The starting design is a 73-residue minibinder modelled against a TIGR02466 family protein from Sphingomonas.

Target sequence: MLDRGGAAAAKLADLATKAAVRLSTFEGRDAKALDWTVKMWANISPPGALNMSHAHPGVLWAAVYYVDMGGASAEDGGELFFEDPRFPVPLMRMPGFRMLGIDGQPQVHERRWPTRAGDLVLFPAWLRHGVRPHGGSRDRISVAMNIDVRG

Starting design: LFNKRELNDELNEILGDPNRHVRVIIRIIAHDRDEDGNPTILIVLIIHIYEEGEAEEVEAEEAKFEAEEALLQ

The binder's first helix lies along the target helix that runs from Lys11 to Leu23. Its second strand pairs with the target's backbone at Gly118, Leu120 and Leu122, while side chains from both binder strands cover the target's Phe82, Trp113 and Phe123. The second helix reaches the target's Trp113 and Arg116.

Nothing here has been assayed: the structures and all effects on binding are a model's predictions. Each candidate makes one swap in the incumbent, the best design so far, and replaces it only by coming out ahead.

## Candidate 1: L1M

L1M leaves the prediction essentially unchanged. The binder's N-terminal leucine only grazes the target's Arg22 and Thr25, and methionine finds no lasting partner, so little seems to be at stake here.

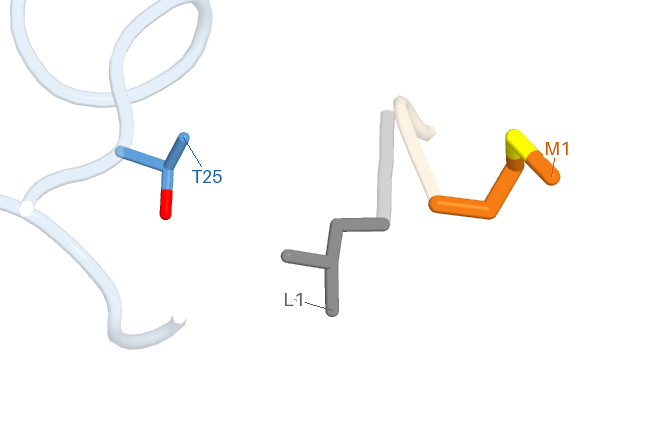
L1M beside the target's Thr25, with the old side chain gray, the new one orange and target residues blue. Dashes in these pictures mark polar contacts in a single prediction; a bond that most other predictions lack is treated as absent in the text.

## Candidate 2: L7I

L7I comes out behind in the prediction. Leu7, in the binder's first helix, rests against the target's Ala19 and Arg22; with isoleucine, the model cannot place the binder reliably. Branching next to the backbone may suit both the helix and this contact less well.

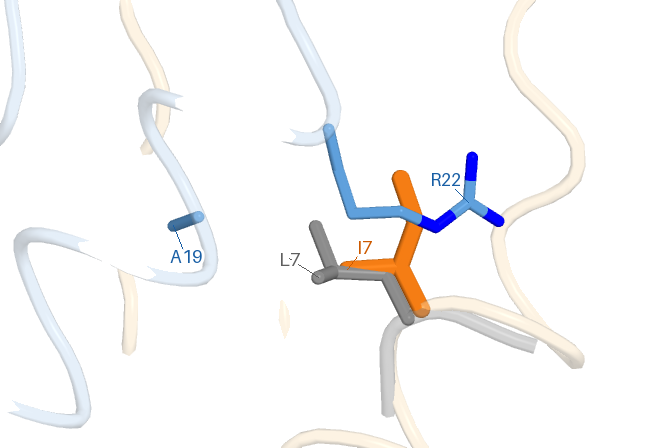
L7I with the target's Ala19 and Arg22.

## Candidate 3: I47E

With I47E, the modelled interaction gets much weaker. The binder's Ile47 joins the strand pairing, meeting the target's Leu120 through both backbone hydrogen bonding and side-chain packing. Glutamate leaves the binding mode uncertain, probably because it pushes a charge into a nonpolar contact.

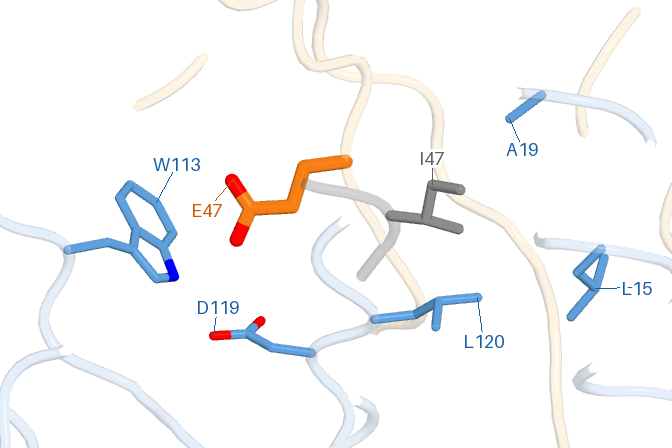
I47E, overlaid on the earlier design's pose, with the target's Leu15, Ala19, Trp113, Asp119 and Leu120.

## Candidate 4: L7Q

L7Q is expected to reduce affinity sharply. No dependable complex emerges once a polar amide replaces the leucine against the target's Ala19 and Arg22. Taken with isoleucine, this suggests the site needs both leucine's hydrophobicity and its shape.

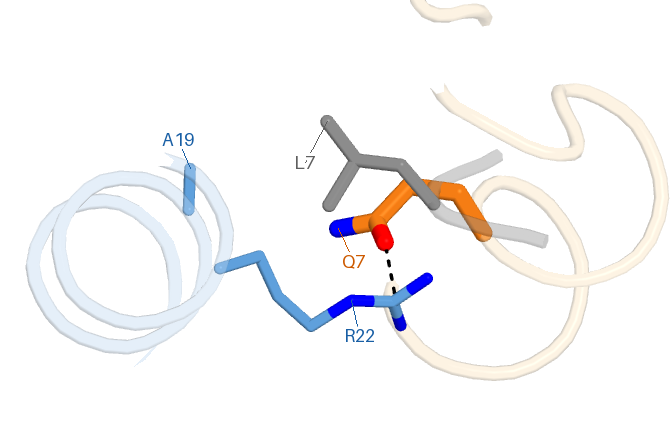
L7Q with the target's Ala19 and Arg22.

## Candidate 5: H31W

H31W comes out level in the prediction. His31, on the binder's first strand, has no consistent partner. Tryptophan spreads over the target's Glu83 to Arg86 and hydrogen-bonds to Asp84 and the Val108 backbone, while the binder's Ile25 leaves the target's Trp113. The added contacts bring no evident net benefit.

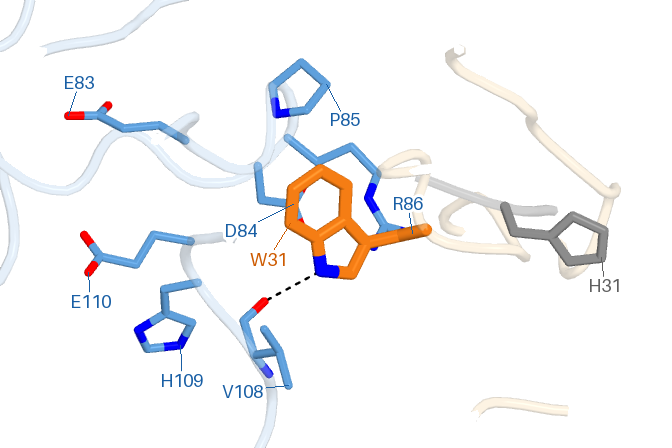
H31W among the target's Glu83 to Arg86 and Val108 to Glu110.

## Candidate 6: E10Q

The modelled interaction weakens with E10Q. Glu10, in the binder's first helix, forms salt bridges with the target's Lys18 and Arg22, whereas glutamine merely brushes Arg22. The neighbouring binder leucines also lose some packing. Since the side chains are similar in size, charge is the likely difference.

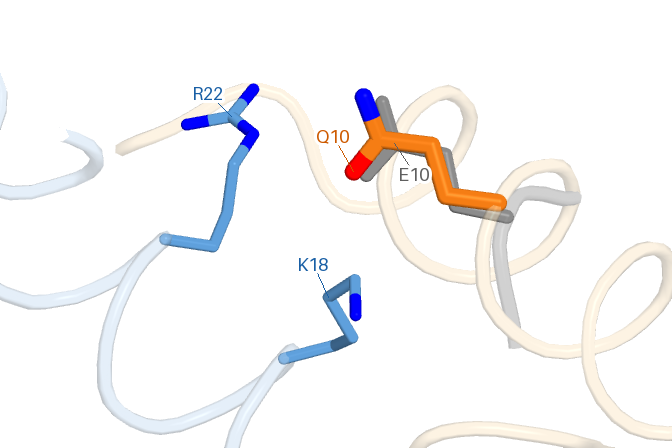
E10Q with the target's Lys18 and Arg22.

## Candidate 7: I29Q

I29Q falls behind in the prediction. Ile29, on the binder's first strand, touches the target's Phe82 and Arg111; glutamine keeps only Arg111. The binder's Val44 also loses the target's Phe123, suggesting that a polar group unsettles the wider hydrophobic patch.

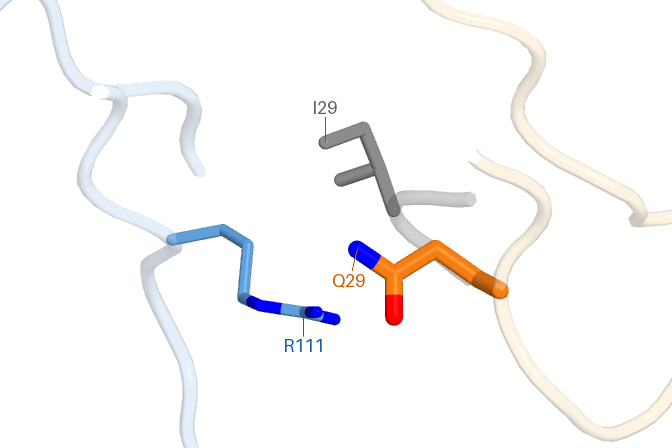
I29Q by the target's Arg111, with the old binder overlaid on the new pose.

## Candidate 8: I46L

I46L is expected to leave affinity about where it is. On the binder's second strand, leucine retains isoleucine's contacts with the target's Trp113 and Asp119 but gives up Val121. This position appears to accept either hydrophobic shape.

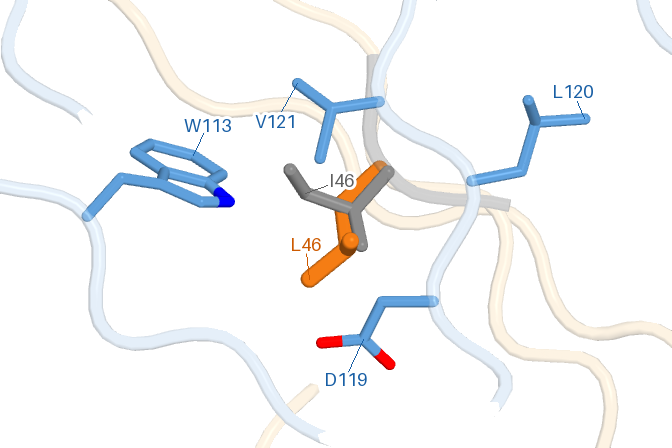
I46L with the target's Trp113, Asp119, Leu120 and Val121.

## Candidate 9: V44Q

V44Q lands far behind in the prediction. Val44, on the binder's second strand, nestles against the target's Phe82 and Phe123, and with glutamine the model finds no convincing arrangement. These rings probably leave a longer, polar side chain short of both room and hydrogen-bond partners.

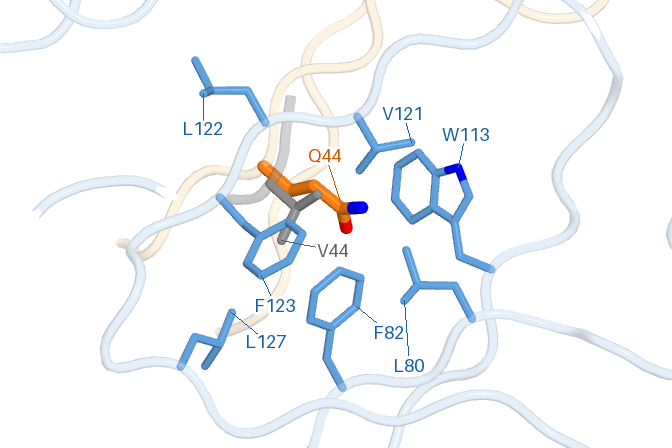
V44Q amid the target's Leu80, Phe82, Trp113, Val121, Leu122, Phe123 and Leu127.

## Candidate 10: L11Q

A steep drop in affinity is expected from L11Q. Leu11, in the binder's first helix, lies against the target's Leu15 and Lys18. Glutamine makes the binder's placement unreliable, plausibly because it cannot replace the nonpolar packing between the helices.

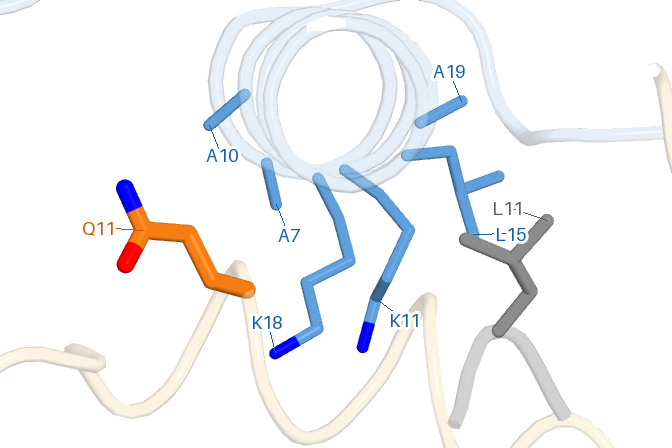
L11Q, overlaid on the earlier design's pose, with the target's Ala7, Ala10, Lys11, Leu15, Lys18 and Ala19.

## Candidate 11: I28V

I28V comes out ahead in the prediction and becomes the incumbent. Either residue at this first-strand position makes a backbone hydrogen bond to the target's Arg111. The only contact change is that the binder's Leu7 loses the target's Ala19, which does not explain the gain.

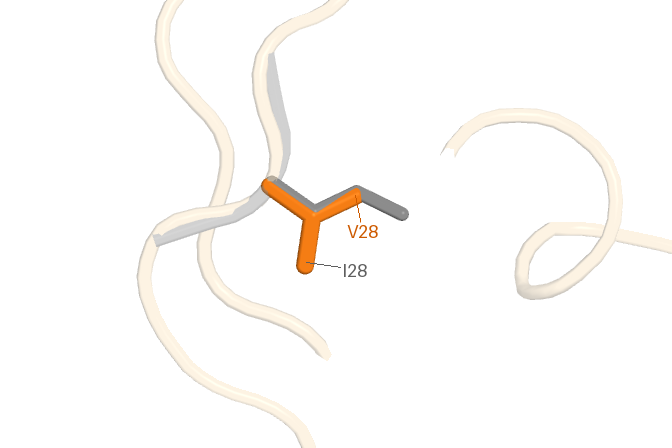
I28V, with no target residue near enough to be drawn.

## Candidate 12: E68L

E68L makes the modelled interaction far weaker. In the incumbent, Glu68 on the binder's second helix forms a salt bridge with the target's Arg111. Leucine cannot pair with that charge, which may be why the model no longer settles on a binding mode.

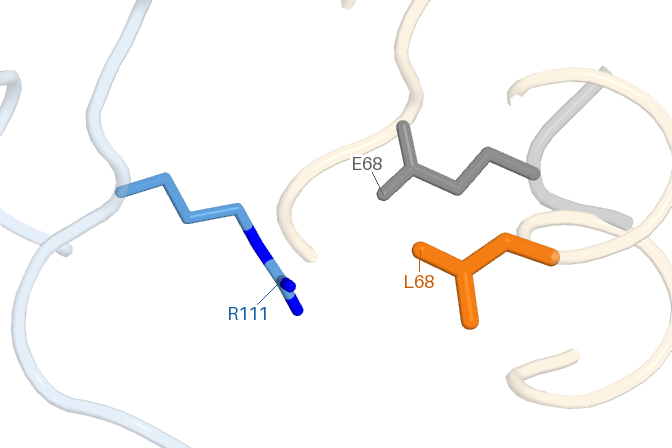
E68L, overlaid on the earlier design's pose, with the target's Arg111.

## Candidate 13: F65Y

F65Y is expected to enhance affinity, so it joins I28V in the incumbent. Either ring, projecting from the binder's second helix, meets the target's Trp113. Elsewhere, the binder's His31 trades the target's Arg86 for Gly101 and Ile102, and its Glu10 loses the salt bridge to the target's Lys18. No new bond appears for the hydroxyl, leaving the cause of the gain unclear.

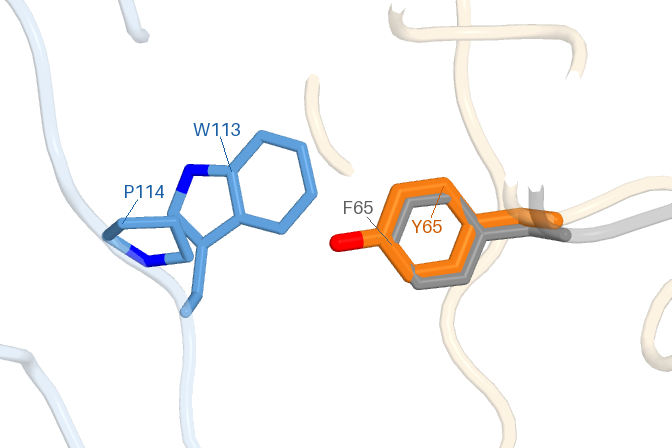
F65Y with the target's Trp113 and Pro114.

## Candidate 14: A30R

A30R trails the incumbent in the prediction. Ala30, on the binder's first strand, hardly reaches the target's Asp84 and Arg86. Arginine forms a salt bridge with Asp84 but presses against the positive Arg86, and the binder's His31 loses the target's Gly101 and Ile102. Those costs seem to outweigh the new ion pair.

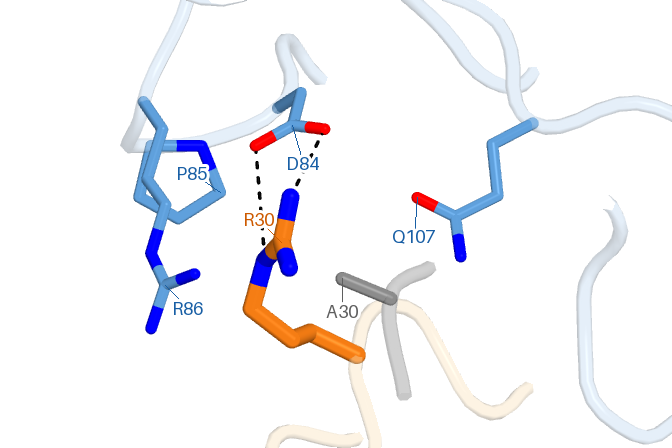
A30R with the target's Asp84, Pro85, Arg86 and Gln107.

## Candidate 15: Y65M

After Y65M, the modelled interaction is much weaker. The binder's Tyr65 rests on the target's Trp113, but methionine holds no stable contact. Because phenylalanine also reaches Trp113, an aromatic ring appears to matter more than hydrophobicity alone.

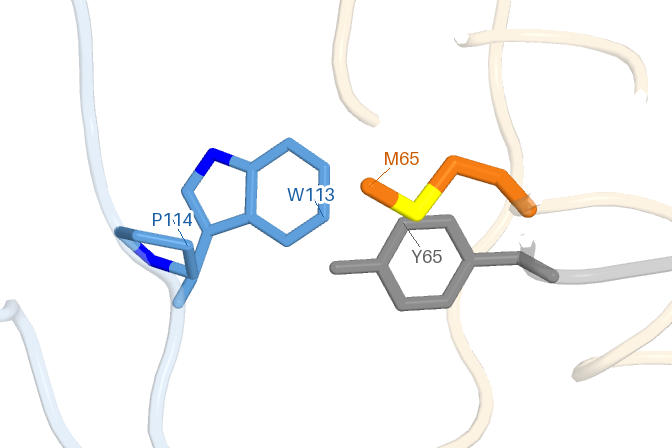
Y65M with the target's Trp113 and Pro114.

## Candidate 16: R27L

R27L strengthens the modelled interaction and is carried forward. Arg27, on the binder's first strand, holds a positive charge against the target's Arg111. Leucine keeps that packing and adds the target's Phe82 and Trp113, while the binder's Glu10 regains its salt bridge to the target's Lys18. Relieving repulsion and covering the aromatic patch probably both help.

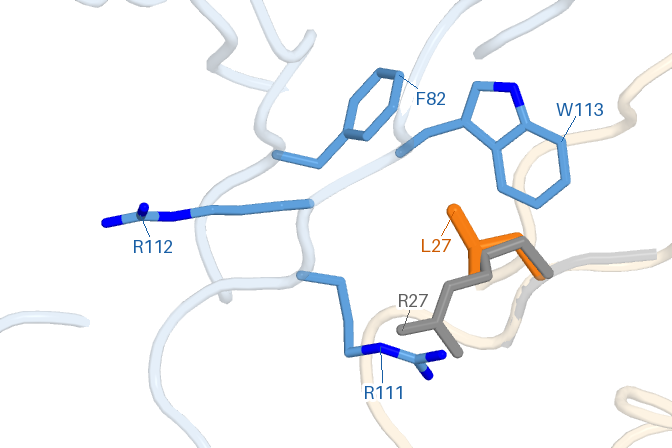
R27L with the target's Phe82, Arg111, Arg112 and Trp113.

## Candidate 17: L11V

L11V is expected to reduce affinity greatly. Valine still touches the target's Leu15 but misses Lys18, and the binder's Glu10 loses its salt bridge to that lysine. Alongside glutamine, this suggests the position needs reach as well as hydrophobicity; valine is also less suited to a helix.

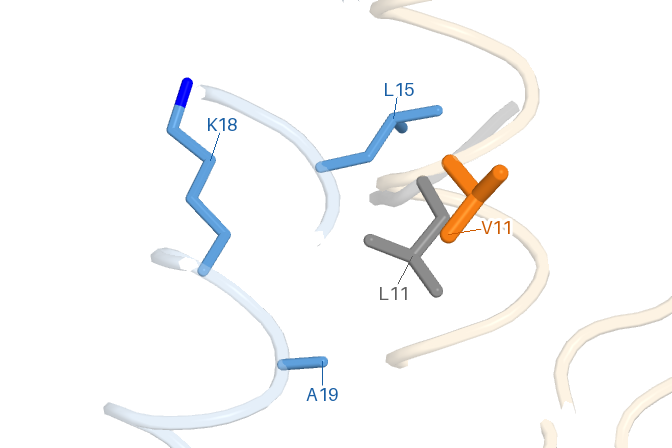
L11V with the target's Leu15, Lys18 and Ala19.

## What this target wants

The best design combines I28V, F65Y and R27L. It comes out far ahead of the start in the prediction, with a confidently modelled interface.

Final design: LFNKRELNDELNEILGDPNRHVRVIILVIAHDRDEDGNPTILIVLIIHIYEEGEAEEVEAEEAKYEAEEALLQ

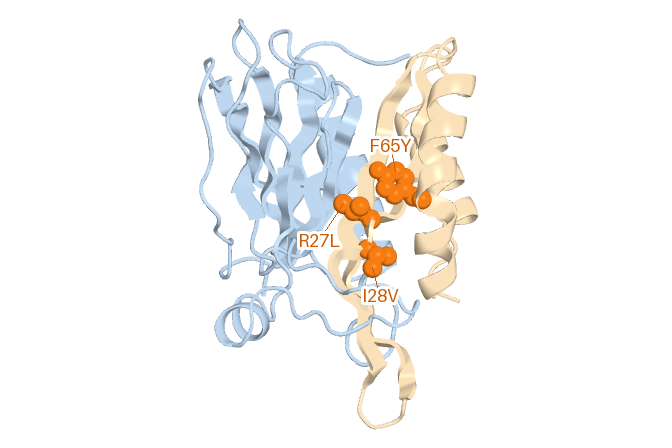
The final complex, with the target pale blue, the binder pale orange and side chains that differ from the start as orange spheres.

Along the target's helix, the predictions favor leucine at binder positions 7 and 11, with Glu10 facing the target's Lys18 and Arg22. Glutamine fares worse at each, as do the beta-branched replacements tried for the leucines.

Across the target's sheet, they favor keeping the strand pairing and a nonpolar surface made of the binder's Leu27, Ile29, Val44 and Ile47, with isoleucine or leucine at 46. The target's Trp113 is best met by an aromatic residue at binder position 65, preferably tyrosine, and its Arg111 by the binder's acidic Glu68. Valine is preferred to isoleucine at binder position 28, for reasons that remain unclear.

The predictions argue against putting polar groups into the hydrophobic contacts or arginine beside the target's Arg86 or Arg111. Extra contacts alone, as with tryptophan at binder position 31, need not improve a design.